The target is the bacterial exodeoxyribonuclease 7 small subunit: MTTETPVEEMSFETAMQELERVVDQLERGDVALDASISLYERGAALKKRCEDELKRAEEKVAAITLDANGQPTGTQPLDAG

The starting antibody Fv, with each chain numbered sequentially: VH: QVQLVQSGAEVKKPGASVKVSCKAFGYTFTYHAIHWVRQAPGQGLEWVGWIIPLIDISRYAQKFQGRVTMTRDTSISTAYMELSRLRSDDTAVYYCARGAGGYMYVFASWGQGTMVTVSS VL: DIQMTQSPSSVSASVGDRVTIACQASQYISNLLNWYQQRPGKAPQLLIYKASTLHSGVPSRFSGSGSGTDFTLTINSLQPEDFATYYCQQAYSSPVTFGGGTKLEIK

A model of the two together, with the target as the first chain:
């Protein structure tokens, strides 16, 4: 049975697993045209969710590499105010 | 009416890369996989891989892993195949083909083909 | 990979004849077998999918049969436009693979 968790609530891992399942269903074929369109749309939403979660993780890593005064090495500091 | 129009013939030297385009007309580009299939002169057909334009996911035959990249630009309904480190046995006509909606590996529409010749 | 073997590799026939082309898969592929026609200098065109379903616009003189590993394309009452090369293709597992082709020539 497929998971019905809303895509916007999925963890990165869950979204990746569900995306693989959607692609596998599309590869198997033997689905009605309407069902295949729904699978494509769901795949797009899952792909975007994975990308958003990855970007959020990248932003956390960048924030950690700022110095103790909030001044990044080799980039402009935030306003010193 | 579904139509796939490919870029023109290419002549390349061994070691070079080639990028072939496939512009789609007459259907919703993002709702169908685009496949690439090649045919060496006087030979049969060989599947290279597919791309799903809506989600930008590609799968390639193992033989081409590491040398082929499939991309698309959905704003102009165009798919691309780039094959790198070309060898003389890559000389072939390269076709793009549209997978049917519910049957991805049924190639219902084909481009006219792009001849790629690899010679020293 | 699933190997697809077509026989014969070529056949000569006259307009009006009935021709049968065989395709054999190296392993079970259910009914997931497609047939394509390719005229000289042209792209392939889909004739039949899922072993026996005619693609839209394909004349009824074409028919397909088989399941499992053994498949047949039959052309009844050949027409001049039917002289071409025919390919089978399995759609069961990646990488999808084609038969070696059968060239149908006018006698």
């Amino acid at each position: 049975m497929t998971t019905e968790t809303p895509v916007e609530e999925m963890s990165f891992e869950t979204a990746m697993q569900e995306l693989e399942r959607v692609v596998d269903q599309l590869e198997r074929g033997d689905v009605a045209l309407d069902a295949s369109i729904s699978l494509y749309e769901r795949g797009a939403a899952l792909k975007k969710r994975c990308e958003d979660e990855l970007k959020r993780a990248e932003e956390k890593v960048a924030a950690i590499t700022l110095d103790a005064n909030g001044q990044p090495t080799g980039t402009q500091p935030l306003d010193a105010g | 009416q579904v139509q796939l129009v490919q870029s023109g013939a290419e002549v390349k030297k061994p070691g070079a890369s080639v990028k072939v385009s496939c512009k789609a007309f007459g259907y919703t580009f993002t709702y169908h996989a685009i496949h690439w299939v090649r045919q060496a002169p006087g030979q049969g057909l060989e599947w290279v891989g597919w791309i799903i334009p809506l989600i930008d996911i590609s799968r390639y035959a193992q033989k081409f892993q590491g040398r082929v990249t499939m991309t698309r630009d959905t704003s102009i309904s165009t798919a691309y195949m780039e094959l790198s480190r070309l060898r003389s046995d890559d000389t072939a006509v390269y076709y793009c083909a549209r997978g049917a909606g519910g049957y991805m590996y049924v190639f219902a529409s084909w481009g006219q083909g792009t001849m790629v010749t690899v010679s020293s | 990979d699933i190997q697809m073997t077509q026989s014969p590799s070529s056949v000569s026939a006259s307009v009006g004849d009935r021709v049968t082309i065989a395709c054999q898969a190296s392993q079970y592929i259910s009914n997931l077998l497609n047939w394509y026609q390719q005229r000289p200098g042209k792209a392939p065109q889909l004739l039949i999918y899922k072993a026996s379903t005619l693609h839209s616009g394909v004349p009824s003189r074409f028919s397909g049969s088989g399941s499992g590993t053994d498949f047949t394309l039959t052309i009844n009452s050949l027409q001049p436009e039917d002289f071409a090369t025919y390919y089978c293709q399995q759609a069961y597992s990646s990488p999808v693979t084609f038969g070696g082709g059968t060239k149908l020539e006018i006698k």

All structures and binding effects described here are computed predictions, not measurements.

## Trial 1: Neighbours in CDR-H1

Heavy-chain Tyr31His and His32Met leave predicted affinity essentially unchanged. One mutation shrinks an aromatic ring, and the other replaces a ring with a flexible, nonpolar side chain. Neither design can be placed reliably on the target, so contacts offer no explanation. The starting design remains the current lead.

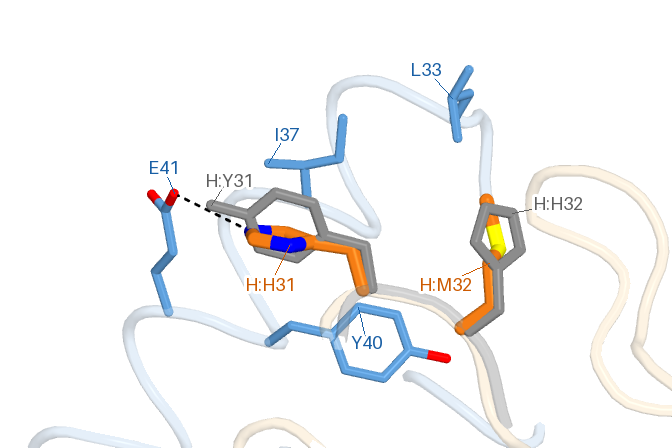
Heavy-chain Tyr31His and His32Met are shown with target Leu33, Ile37, Tyr40 and Glu41, with old side chains gray, new ones orange and target residues blue. Throughout, dashed lines are the polar contacts of just the one model drawn; the description keeps to bonds found in a majority of the models.

## Trial 2: Two aliphatic side chains

With heavy-chain Ala33Ile and Gly101Leu, predicted affinity decreases. Both add hydrophobic bulk at small residues, in CDR-H1 and CDR-H3 respectively. The binding geometry is still uncertain, leaving the cause unknown, and neither mutation is kept.

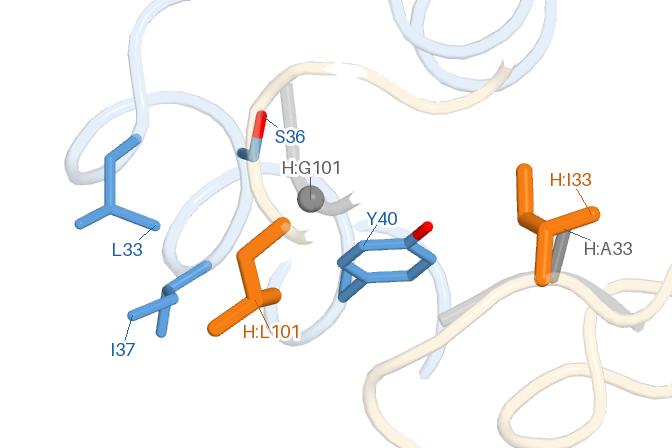
Heavy-chain Ala33Ile and Gly101Leu appear with target Leu33, Ser36, Ile37 and Tyr40.

## Trial 3: CDR-H3 and CDR-L1

Heavy-chain Tyr105Arg and light-chain Leu32Tyr greatly increase predicted affinity. The complex can now be modelled with confidence. The arginine lies against target Glu27 and forms a salt bridge with it, while the new tyrosine rests on target Asp30 and hydrogen-bonds to it.

A positive charge and a hydroxyl donor are natural partners for these carboxylates, which plausibly explains the gain. Their separate contributions are unknown, and both enter the current lead.

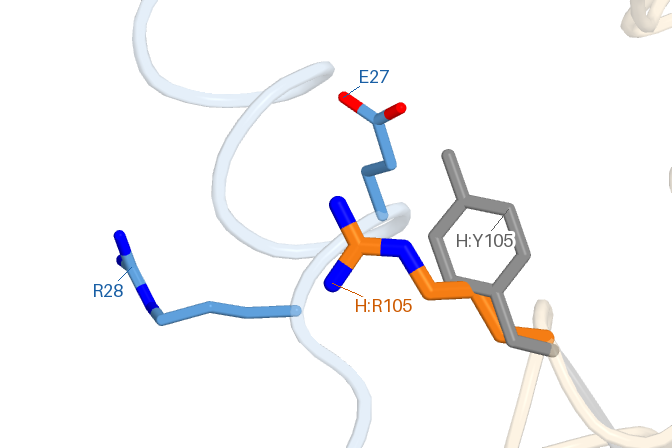
Heavy-chain Tyr105Arg is shown with target Glu27 and Arg28.

## Trial 4: Methionine and arginine

Predicted affinity increases with heavy-chain Leu54Met and Tyr103Arg. In CDR-H2, methionine covers the same helical patch as leucine: target Tyr40, Glu41 and Ala44. In CDR-H3, arginine only brushes target Gly29 and Asp30, whereas tyrosine packs against Asp30.

Target Tyr40 also gains a hydrogen bond to the backbone of heavy-chain Gly101 and loses contact with heavy-chain Ile55. The loops may settle more favorably, but the contacts do not clearly explain the gain. Both mutations carry forward.

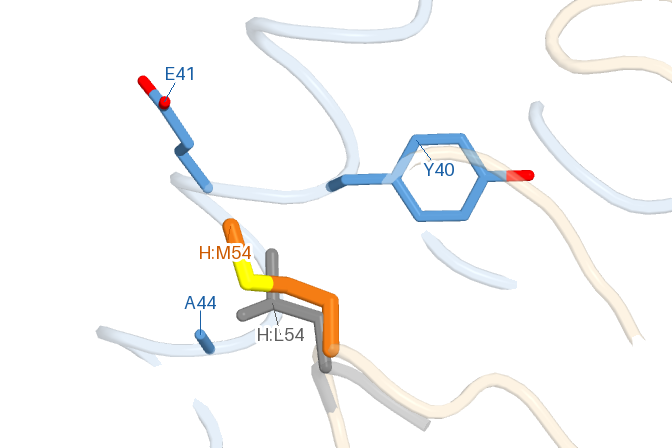
Heavy-chain Leu54Met appears with target Tyr40, Glu41 and Ala44.

## Trial 5: A ring in CDR-H2

Heavy-chain Ile55Phe makes no appreciable difference to predicted affinity. Isoleucine touches target Gly43 and Lys47. Phenylalanine keeps the backbone hydrogen bond to Lys47 and spreads across target Leu19, Val22, Val23, Leu26, Tyr40, Gly43 and Ala44.

However, heavy-chain Arg59 loses its salt bridge to target Asp24, and heavy-chain Asp56 and Gly101 lose their backbone hydrogen bonds to the target. These losses may offset the added packing. The current lead keeps isoleucine.

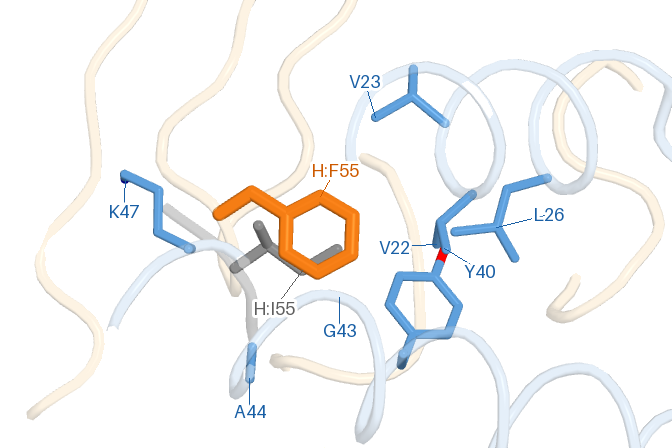
Heavy-chain Ile55Phe is drawn with target Val22, Val23, Leu26, Tyr40, Gly43, Ala44 and Lys47.

## Trial 6: Phenylalanine and lysine

Combining heavy-chain Ile57Phe and Arg105Lys sharply decreases predicted affinity. In CDR-H2, phenylalanine contacts target Val23 instead of isoleucine's partner, Leu19. Lysine still touches target Glu27 and hydrogen-bonds to its backbone, but lacks arginine's salt bridge. The bond between heavy-chain Gly101 and target Tyr40 also disappears.

Arginine's reach and broad guanidinium group may matter beyond its charge, although the phenylalanine could also be responsible. Neither mutation is retained.

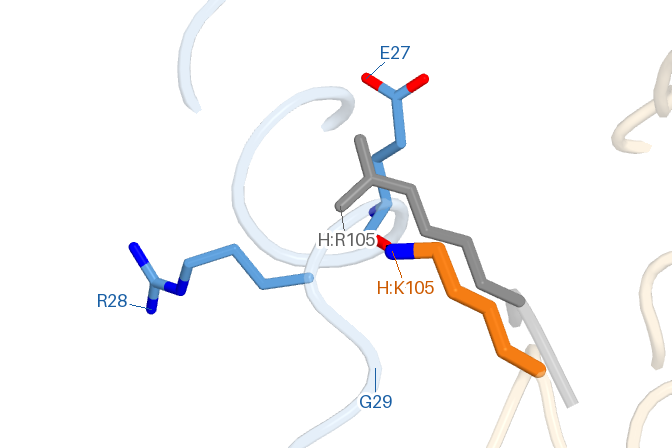
Heavy-chain Arg105Lys is shown with target Glu27, Arg28 and Gly29.

## Trial 7: Charge in CDR-H2

Heavy-chain Arg59Asp causes a large decrease in predicted affinity. Arginine forms salt bridges with target Asp24 and Glu27, whereas the variant has no dependable placement. Aspartate probably both removes that attraction and repels the acidic patch. This single mutation points directly to the importance of the position, and arginine stays.

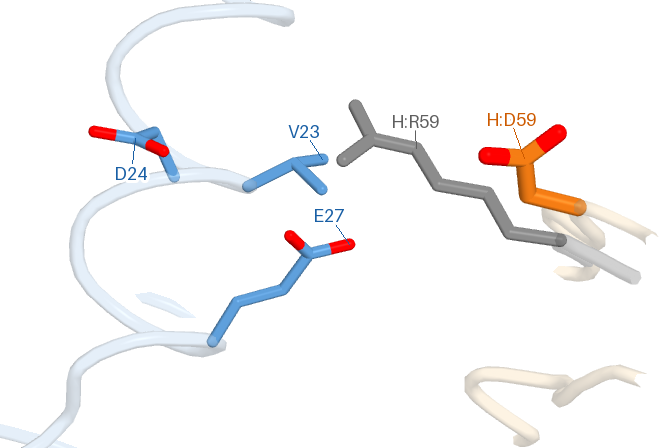
Heavy-chain Arg59Asp appears with target Val23, Asp24 and Glu27.

## Trial 8: An amide in CDR-H3

Heavy-chain Gly101Gln increases predicted affinity. Glycine offers only a backbone hydrogen bond to target Tyr40. Glutamine reaches target Leu33 and hydrogen-bonds to Ser36, while Tyr40 now bonds to the backbone of heavy-chain Ala33.

A short hydrocarbon stem ending in an amide seems well suited to a surface where leucine adjoins serine. The gain belongs to this mutation alone, and it joins the current lead.

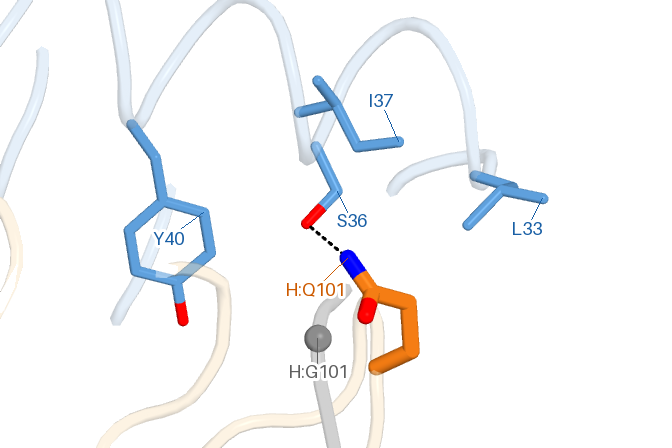
Heavy-chain Gly101Gln is drawn with target Leu33, Ser36, Ile37 and Tyr40.

## Trial 9: A tyrosine on each chain

Predicted affinity decreases steeply with heavy-chain Tyr31Arg and light-chain Tyr32Leu. In the current lead, the heavy-chain tyrosine lies across target Ile37, Tyr40 and Glu41 and hydrogen-bonds to Glu41. The light-chain tyrosine similarly engages target Asp30.

Without them, the model finds no convincing binding arrangement, perhaps because packing and hydrogen bonding suffer at two sites at once. Both tyrosines stay.

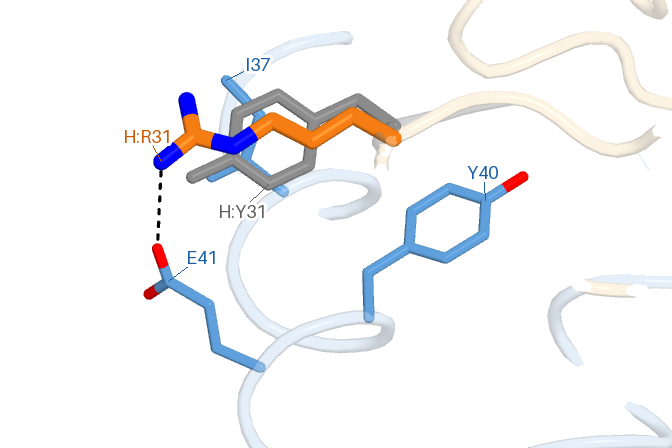
Heavy-chain Tyr31Arg is shown with target Ile37, Tyr40 and Glu41.

## Trial 10: Side-chain size in CDR-H1

Heavy-chain Tyr31Met and Ala33Trp greatly decrease predicted affinity. Methionine merely grazes target Leu33 and Tyr40, giving up tyrosine's bond to Glu41. Tryptophan reaches target Leu26 and Glu27 and hydrogen-bonds to Tyr40.

Although CDR-H2 gains contacts, heavy-chain Arg59 loses its salt bridge to target Glu27, and heavy-chain Gln101 releases target Leu33 and Ser36. The bulky indole may displace useful neighbours, but its effect is not isolated. The current lead stands.

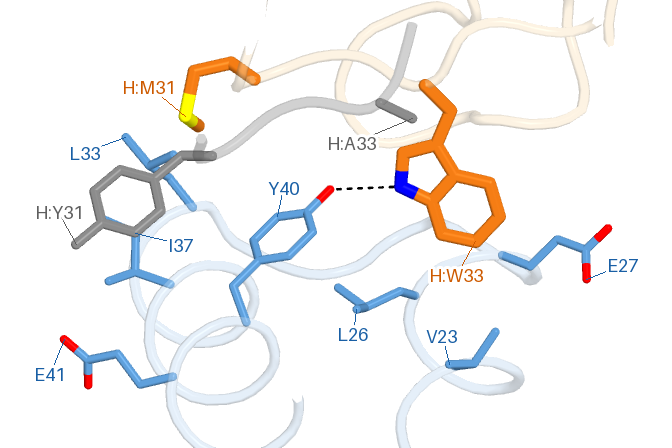
Heavy-chain Tyr31Met and Ala33Trp appear with target Val23, Leu26, Glu27, Leu33, Ile37, Tyr40 and Glu41.

## Trial 11: Two arginine positions

A large decrease in predicted affinity follows heavy-chain Arg59Tyr and Arg105Asp. In the current lead, both arginines pair with target Glu27, and Arg59 also pairs with target Asp24. The variant's position on the target is unresolved, but a neutral ring and a negative charge would be expected to suit these acids poorly. Both mutations are dropped.

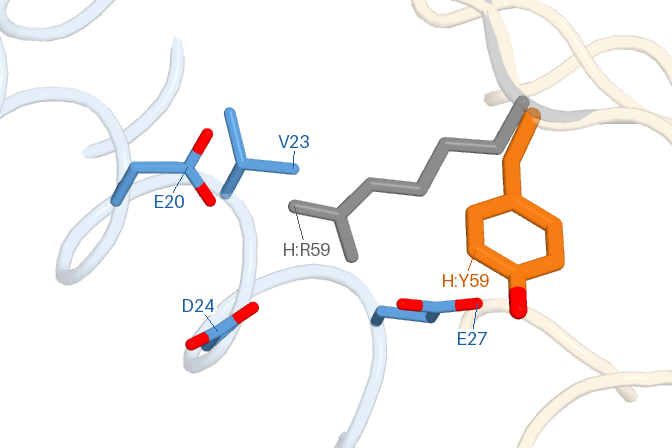
Heavy-chain Arg59Tyr, overlaid on the current lead's pose, is shown with target Glu20, Val23, Asp24 and Glu27.

## Trial 12: Rings and charges

Heavy-chain Tyr31Arg with Arg105Phe strongly decreases predicted affinity. The pair removes the side chains that hydrogen-bond to target Glu41 from CDR-H1 and salt-bridge to target Glu27 from CDR-H3, and no reliable complex emerges. Net charge is unchanged, suggesting that the placement of charges and rings matters. The current lead is retained.

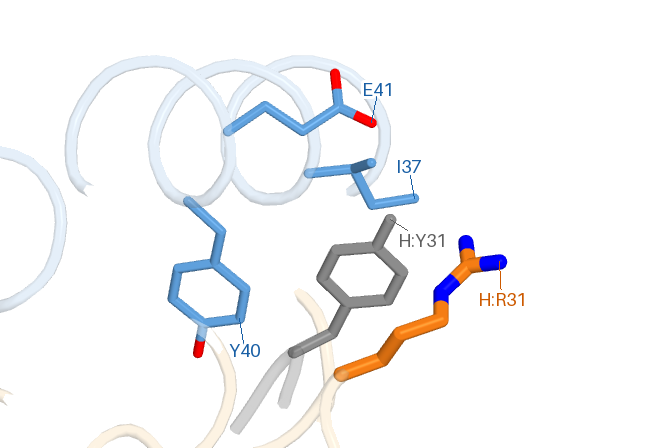
Heavy-chain Tyr31Arg is drawn with target Ile37, Tyr40 and Glu41.

## Trial 13: The tyrosine pair revisited

Predicted affinity decreases when heavy-chain Tyr31Arg accompanies light-chain Tyr32Phe. Arginine retains contact with target Ile37 but loses Tyr40 and Glu41, forming no salt bridge despite its charge. Phenylalanine, lacking a hydroxyl, loses the hydrogen bond to target Asp30 and scarcely meets it.

The decrease is milder than in trial 9, suggesting that a ring serves better than leucine at light-chain position 32. Neither mutation carries forward.

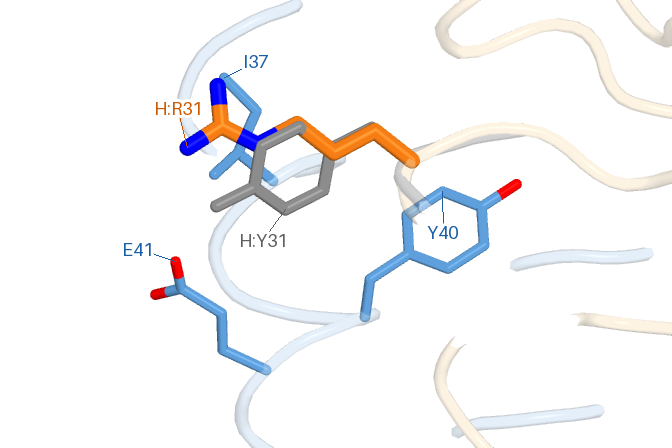
Heavy-chain Tyr31Arg appears with target Ile37, Tyr40 and Glu41.

## Trial 14: Two valines

Together, heavy-chain Tyr31Val and Ile55Val decrease predicted affinity. The first valine touches target Tyr40 but no longer reaches Ile37 or Glu41. The second keeps target Gly43 and the backbone hydrogen bond to Lys47, but stops packing against that lysine. Heavy-chain Asp56 also loses its bond to the same lysine.

Shorter side chains probably cover this helix less well, and the current lead is unchanged.

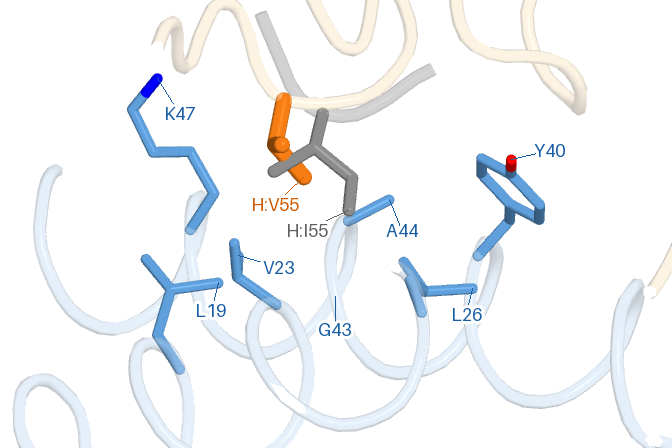
Heavy-chain Ile55Val is shown with target Leu19, Val23, Leu26, Tyr40, Gly43, Ala44 and Lys47.

## Trial 15: The CDR-H2 ring in another background

Heavy-chain Ile55Phe, now alongside Gln101, leaves predicted affinity about level. The ring again extends beyond isoleucine's contacts to the hydrophobic surface around target Val23, Leu26 and Tyr40. This time heavy-chain Arg59 keeps its salt bridges, although heavy-chain Asp56 still loses its bond to target Lys47.

The salt bridge lost in trial 5 therefore cannot explain both results, and the contacts leave unclear why broader packing brings no gain. Isoleucine stays.

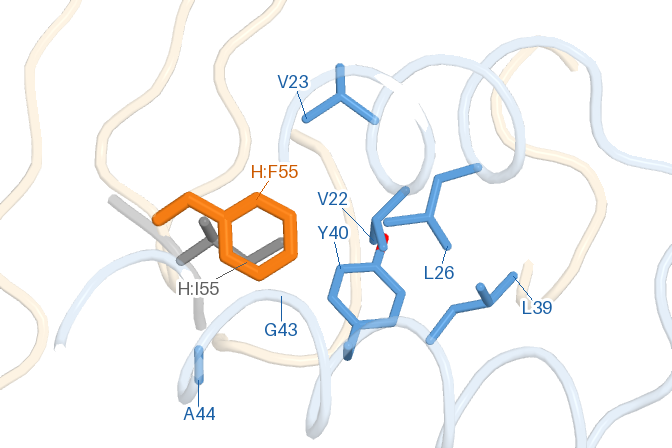
Heavy-chain Ile55Phe appears with target Val22, Val23, Leu26, Leu39, Tyr40, Gly43 and Ala44.

## What the predictions favor

The best design overall comes from trial 8, with predicted affinity far above the start. It carries heavy-chain Leu54Met, Gly101Gln, Tyr103Arg and Tyr105Arg, plus light-chain Leu32Tyr.

Its sequence is: VH: QVQLVQSGAEVKKPGASVKVSCKAFGYTFTYHAIHWVRQAPGQGLEWVGWIIPMIDISRYAQKFQGRVTMTRDTSISTAYMELSRLRSDDTAVYYCARGAQGRMRVFASWGQGTMVTVSS VL: DIQMTQSPSSVSASVGDRVTIACQASQYISNYLNWYQQRPGKAPQLLIYKASTLHSGVPSRFSGSGSGTDFTLTINSLQPEDFATYYCQQAYSSPVTFGGGTKLEIK

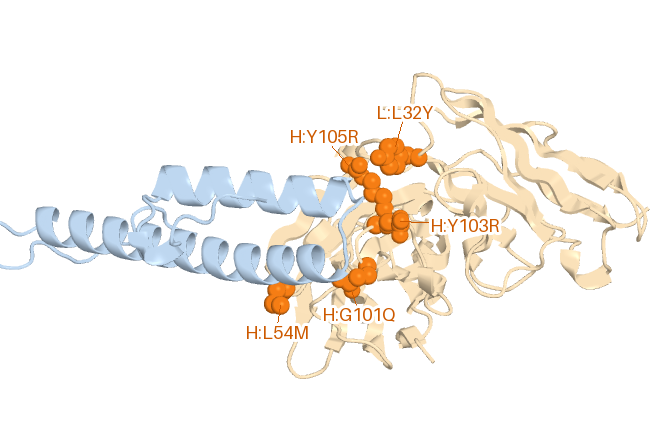
The whole complex shows the target in pale blue and the binder in pale orange, with side chains that differ from the start as orange spheres.

The predictions favor positive charges and hydrogen-bond donors facing target Asp24, Glu27 and Asp30. Arginines suit heavy-chain positions 59 and 105, and tyrosine suits light-chain position 32. Heavy-chain Trp50 and light-chain Lys50 and Ser94 also engage this acidic patch, though no trial varies them.

Along the target helix from Leu33 to Lys47, the predictions favor packing combined with hydrogen bonds. On the heavy chain, that means tyrosine at 31, glutamine at 101, a small residue at 33, and medium-sized hydrophobic side chains at 54 and 55. Many of these preferences rest on paired mutations and remain tentative.

Changes to avoid include placing acids opposite the acidic patch, replacing the hydrogen-bonding tyrosines, and adding bulk at heavy-chain position 33. Broader hydrophobic contact alone does not ensure higher predicted affinity.